Biochemist: The target is peptidyl-tRNA hydrolase from Saccharolobus islandicus.

Target sequence: MVKMVIVVRSDIKMGKGKMAAQVAHAAVTLVISIINSNNSRWKEWLNEWLQQGQPKIVVKANSLDEIILRSKKAETMNLPFSIIEDAGKTQLEPGTITCLGIGPAPENLIDPITGDLKLL

Starting minibinder sequence: SIEEKQLILLKFIIRSLDLASENGASDEYHIKLAAIALKFIAKGRTKENIVSIAKELVELTGDPEAIKALKEIQ

Backbone model:
Amino acid sequence: MVKMVIVVRSDIKMGKGKMAAQVAHAAVTLVISIINSNNSRWKEWLNEWLQQGQPKIVVKANSLDEIILRSKKAETMNLPFSIIEDAGKTQLEPGTITCLGIGPAPENLIDPITGDLKLL
Amino acid sequence: SIEEKQLILLKFIIRSLDLASENGASDEYHIKLAAIALKFIAKGRTKENIVSIAKELVELTGDPEAIKALKEIQ
Repeated sequence: MVKMVIVVRSDIKMGKGKMAAQVAHAAVTLVISIINSNNSRWKEWLNEWLQQGQPKIVVKANSLDEIILRSKKAETMNLPFSIIEDAGKTQLEPGTITCLGIGPAPENLIDPITGDLKLL
Repeated sequence: SIEEKQLILLKFIIRSLDLASENGASDEYHIKLAAIALKFIAKGRTKENIVSIAKELVELTGDPEAIKALKEIQ
């Protein structure tokens, strides 16, 4: 079974709509990066995910360091991941990292990275 | 191909999300964009759905570039 997990930061303030947009941004960025990649395994997982109803799990992390740590674990495991920076200059400082998307990938590969994080 | 149409729409959804953030769009506008993006992920696999979603993006954003993308998708 494949899934996508999106890790949002709970230590920063943003409107609920902005948070939803950042989650959506992470999901879309992951999809397009996989399509444009040369990684056949990632493309197989994406296709499985699309056929299996596209399960998305949103979890929270309480610091930037947690985002960075989890992204490095995903990189080490050769999983697709995407870090979303806020491009805006009005609600958050420019370049503020807001969330991390991982997958789509098998649950048994993602769970060691994010399984300890609480649901949003 | 359907894949080419998907990529065109994906690129414009990403562009719209970036512009909304850069321009300090309202929470309500962000919610509407997020809904379009998630709808594409859920349903953007047929020409009919891709065109429908692209029309929603054009209506929400009014972006001339999204109008051009819609013409390419059709």

Structural biologist: Every structure and every effect on binding that we discuss is predicted by computation, not measured.

Biochemist: What does R45→N do, in a loop of the binder?

Structural biologist: It comes out level with the starting design, which remains our reference. The arginine only grazes target L50 and Q54, and the shorter asparagine makes no lasting contact, so there seems little to lose.

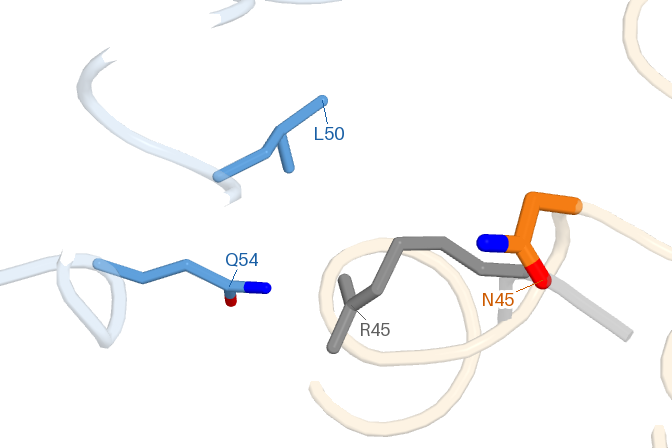
R45→N near target L50 and Q54, with the old side chain gray, the new one orange and target residues blue. Only one of the repeated predictions is pictured each time, with dashes for its possible hydrogen bonds; some don't hold up in repeat predictions, and the text doesn't count them.

Biochemist: And H30→Q, in the binder's second helix?

Structural biologist: The prediction is about even. Histidine lies against target G17, K18 and A21, and glutamine keeps G17 and A21. Binder D27 loses its contact with target G15 and its hydrogen bond to the K18 backbone, but gains elsewhere, including a bond from binder D18 to target H25, may compensate.

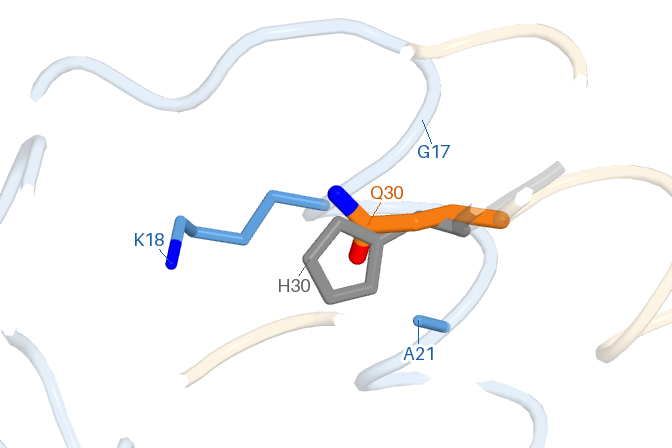
H30→Q beside target G17, K18 and A21.

Biochemist: What about L7→I, in the first helix?

Structural biologist: It ties with the reference. Both side chains rest on target I35, as suits hydrophobic residues of equal size. Binder E3 also reaches I35, with no evident benefit.

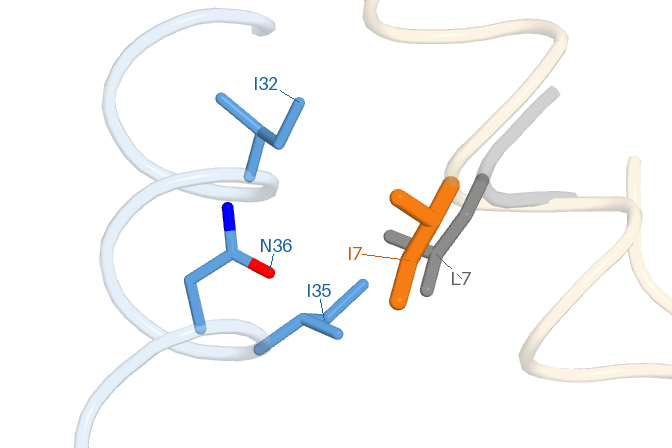
L7→I with target I32, I35 and N36.

Biochemist: Further along that helix, how does S21→A fare?

Structural biologist: Neither ahead nor behind. Serine hydrogen-bonds to target K18 and D86 and to the backbone of A87 and G88. Alanine has no hydroxyl and merely brushes them, so those bonds appear dispensable. We still keep the starting design.

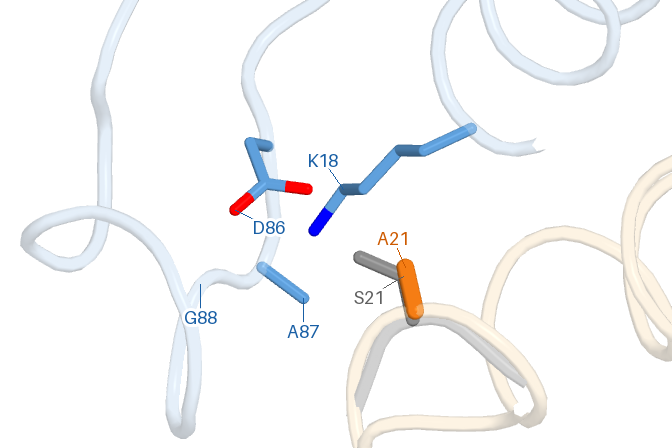
S21→A among target K18, D86, A87 and G88.

Biochemist: What happens with A42→R, in the second helix?

Structural biologist: This variant comes out slightly ahead in the prediction and becomes the reference. Either residue hydrogen-bonds to target Q54 through its own backbone, so the contacts don't explain the small gain.

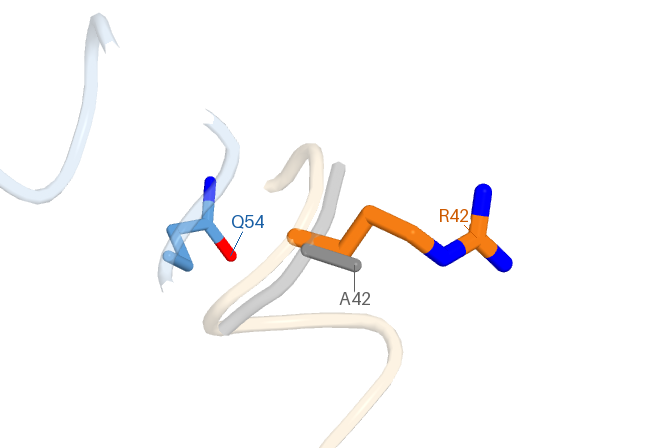
A42→R next to target Q54.

Biochemist: And L38→F together with R42→A, in the same helix?

Structural biologist: The pair comes out ahead and is carried forward. Leucine touches target A24 and K56, while the larger phenylalanine also reaches V23. Binder position 42 keeps its backbone bond to target Q54, and binder D27 picks up a bond to the target's G17 backbone, also seen at the start. Since alanine is restored, F38 is the only difference from the starting design and earns the credit, perhaps through broader hydrophobic contact.

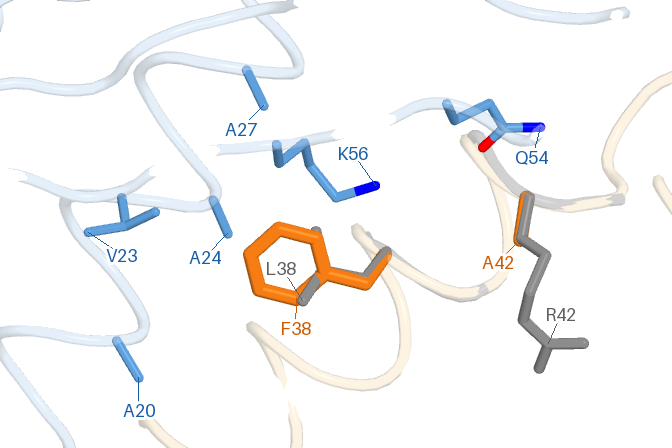
L38→F and R42→A with target V23, A24, Q54 and K56.

Biochemist: How does H30→Y do on that reference?

Structural biologist: It falls behind in the prediction, so histidine stays. Tyrosine covers the same target G17, K18 and A21, but binder D27 loses its contact with target G15 and its bonds to the G17 and K18 backbone. The bulkier ring may disturb that neighbor in this design, though glutamine causes some of the same losses without penalty.

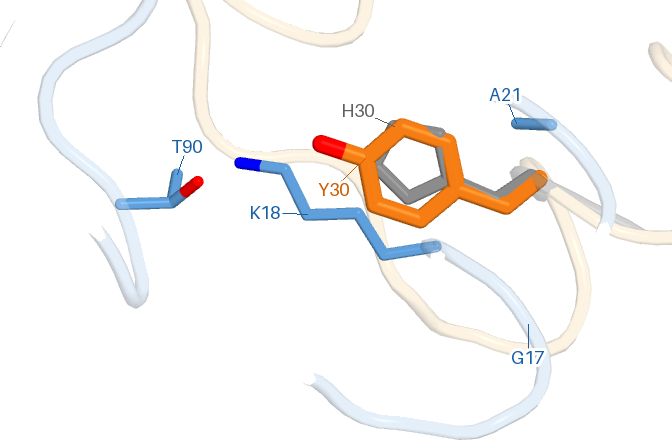
H30→Y with target G17, K18, A21 and T90.

Biochemist: What about K11→Q, in the first helix?

Structural biologist: There is no real change, and lysine stays. Both residues only skim target I32, which suggests the charge matters little here.

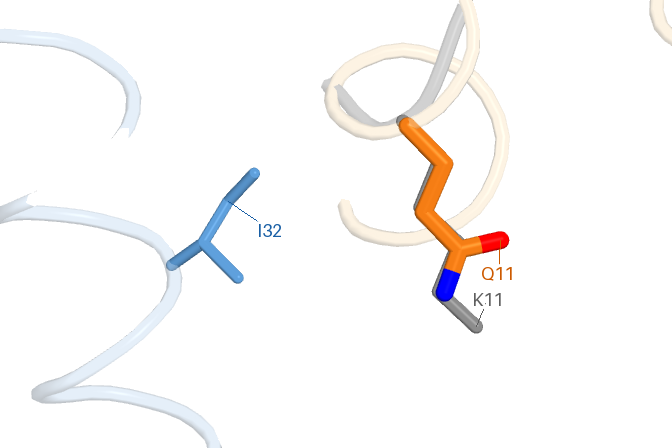
K11→Q near target I32.

Biochemist: And next door, L10→A?

Structural biologist: That comes out far ahead in the prediction and is the new reference. Leucine sits against target V28 and I32, whereas alanine keeps only I32. Binder F40 now meets target V28, binder L7 reaches target I32, and binder D18 meets target A87, although binder I41 loses its backbone bond to target Q54. My inference is that the smaller side chain lets both binder helices settle better against the target helix.

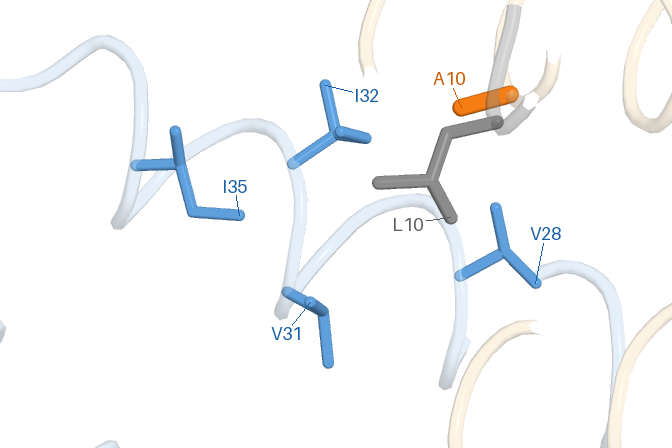
L10→A facing target V28, V31, I32 and I35.

Biochemist: What comes of I14→T in the first helix with A34→Y in the second?

Structural biologist: The variant lands far behind and is dropped. In the reference, binder I14 lies on target H25 and V28, and binder A34 on target A20. The variant has no reliable predicted placement, so I can't describe new contacts. Threonine may weaken hydrophobic packing, or tyrosine may not fit where alanine does, but the two effects can't be separated.

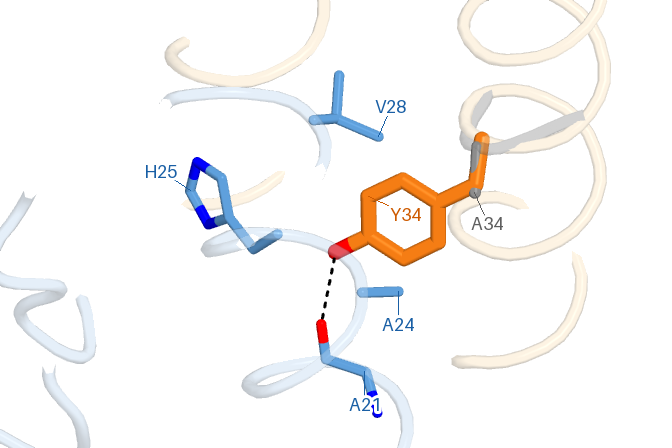
A34→Y, with the old binder laid onto the new pose, near target A21, A24, H25 and V28.

Biochemist: What does H30→Y do now that the binder carries A10?

Structural biologist: This time it draws level, and histidine is retained. Either ring contacts target G17, K18 and A21. Binder S21 loses its bonds to target K18 and G88. Binder D27 again leaves target G15 but keeps its hydrogen bonds, which may be why tyrosine is tolerated here.

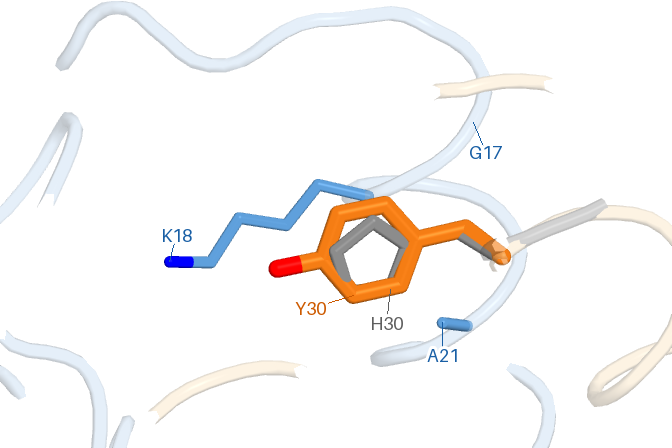
H30→Y beside target G17, K18 and A21.

Biochemist: And K11→Q on this reference?

Structural biologist: Again the prediction hardly moves. Neither residue holds a contact with the target now, consistent with a position outside the interface.

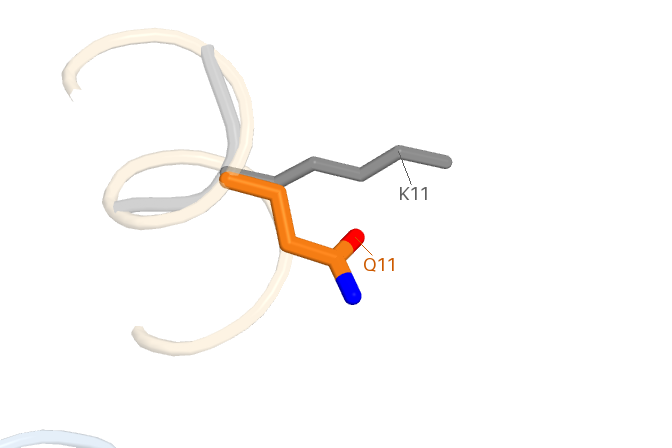
K11→Q, with no target residue close enough to draw.

Biochemist: How about N23→Q, late in the first helix?

Structural biologist: It finishes even, leaving the reference unchanged. Neither amide engages the target steadily. Nearby, binder S21 gives up its bonds to target K18 and G88 and leans on A87, again at no apparent cost.

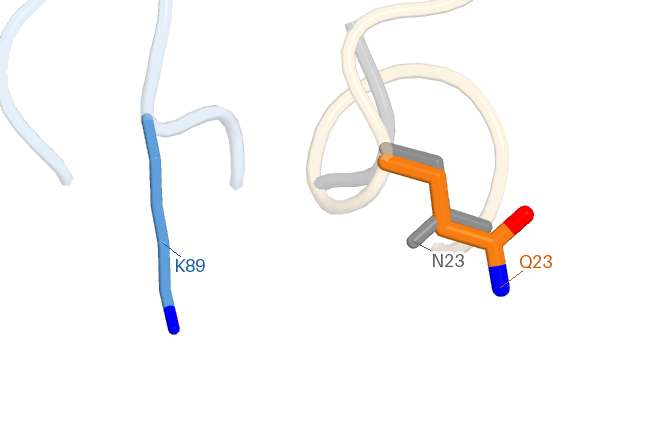
N23→Q near target K89.

Biochemist: What about E22→R in the first helix with A37→L in the second?

Structural biologist: The prediction puts it far behind, so neither is kept. In the reference, binder E22 rests on target A87, and binder A37 lightly touches target A24 and V28. The variant cannot be placed on the target with confidence. Leucine might crowd the target helix, or the charge reversal might be unfavorable near target K89; either or both could be responsible.

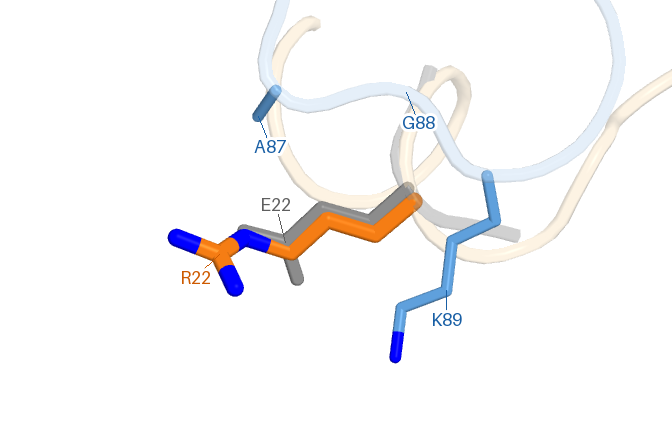
E22→R with target A87, G88 and K89.

Biochemist: And Q6→Y in the first helix with F38→S in the second?

Structural biologist: They come out level and aren't adopted. Tyrosine settles on target I35, which glutamine only grazes, while serine loses phenylalanine's contacts with target V23, A24 and K56. Binder F40 and R45 also gain contacts with target I32 and I35, respectively. Gains may offset losses, or the ring at 38 may matter less in this design.

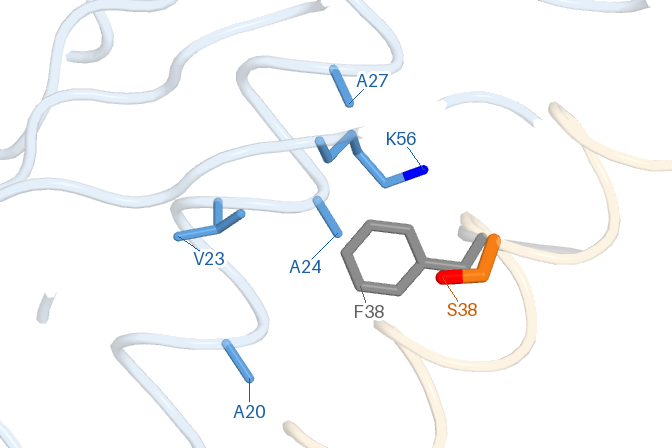
F38→S opposite target V23, A24 and K56.

Biochemist: How do F12→E and E22→I fare, both in the first helix?

Structural biologist: About the same as the reference, which stands. Binder position 12 has no stable target contact either way, and isoleucine rests on target A87 as glutamate does. A negative charge at binder position 22 therefore seems unnecessary.

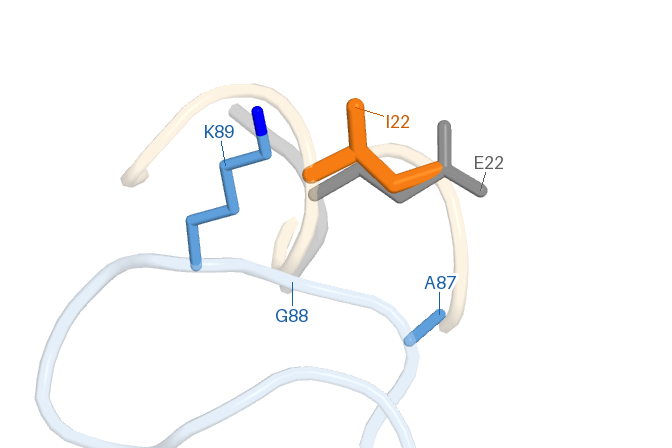
E22→I with target A87, G88 and K89.

Biochemist: What about N49→D with K55→E, in the third helix?

Structural biologist: It's a tie, and neither is carried forward. These substitutions make the binder more negative, but neither position holds onto the target before or after, which probably explains the tolerance.

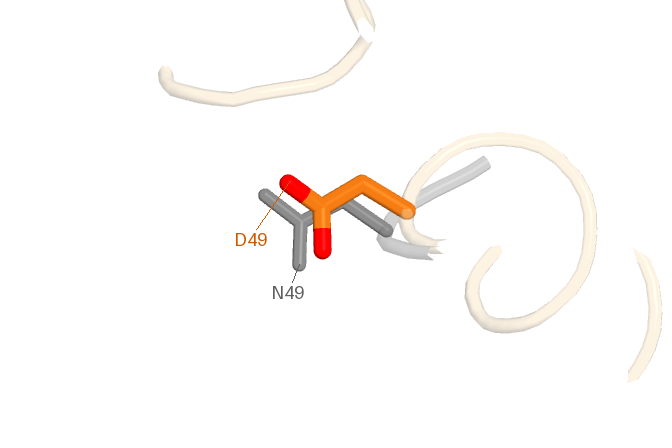
N49→D, with no target residue near enough to show.

Biochemist: And F38→D, in the second helix?

Structural biologist: It comes out level in the prediction, so phenylalanine stays. Aspartate trades the ring's packing against target V23, A24 and K56 for a salt bridge with K56. Lysine can partner either, having a hydrocarbon stem and a charged tip. With serine also tolerated alongside Y6, though, this position may simply be permissive once A10 is present.

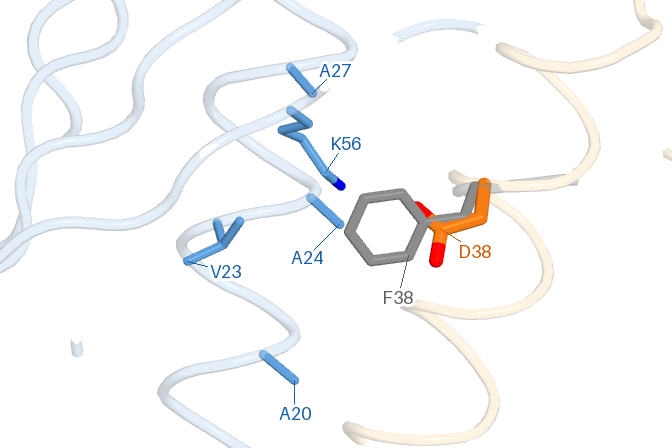
F38→D opposite target V23, A24 and K56.

Biochemist: Which design is best overall?

Structural biologist: The one carrying L10→A and L38→F. It comes out far ahead of the start, with a confidently predicted interface.

Final sequence: SIEEKQLILAKFIIRSLDLASENGASDEYHIKLAAIAFKFIAKGRTKENIVSIAKELVELTGDPEAIKALKEIQ

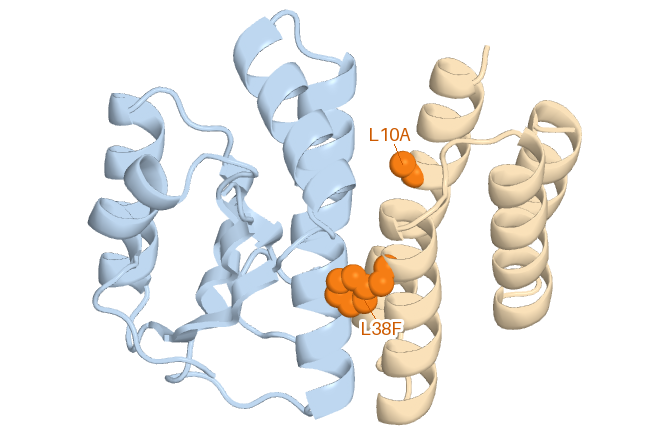
The final complex, with the target pale blue, the binder pale orange and side chains that differ from the start as orange spheres.

Biochemist: So what does this target want from a binder?

Structural biologist: The predictions favor two helices fitted closely against the target helix running from K16 to N36. Binder L7, I14, L17, F40 and I41 supply hydrophobic contact along target A21, H25, V28, V31 and I32, with I41 also reaching target W49. The clearest preference is for small alanine over leucine at binder position 10. Phenylalanine beats leucine at 38, though aspartate does about as well once A10 is present.

At the polar end, binder D27 hydrogen-bonds to the target backbone from K16 to K18, but it is never substituted, so its importance is inferred. Beside it, neither glutamine nor tyrosine improves on binder H30, and tyrosine can set a design back. The hydroxyl of binder S21 looks optional, and changes away from the interface offer little.

The predictions disfavor I14→T with A34→Y, and E22→R with A37→L. The cautious reading is to keep binder position 14 hydrophobic, avoid bulk at 34 and 37, and be wary of arginine at 22.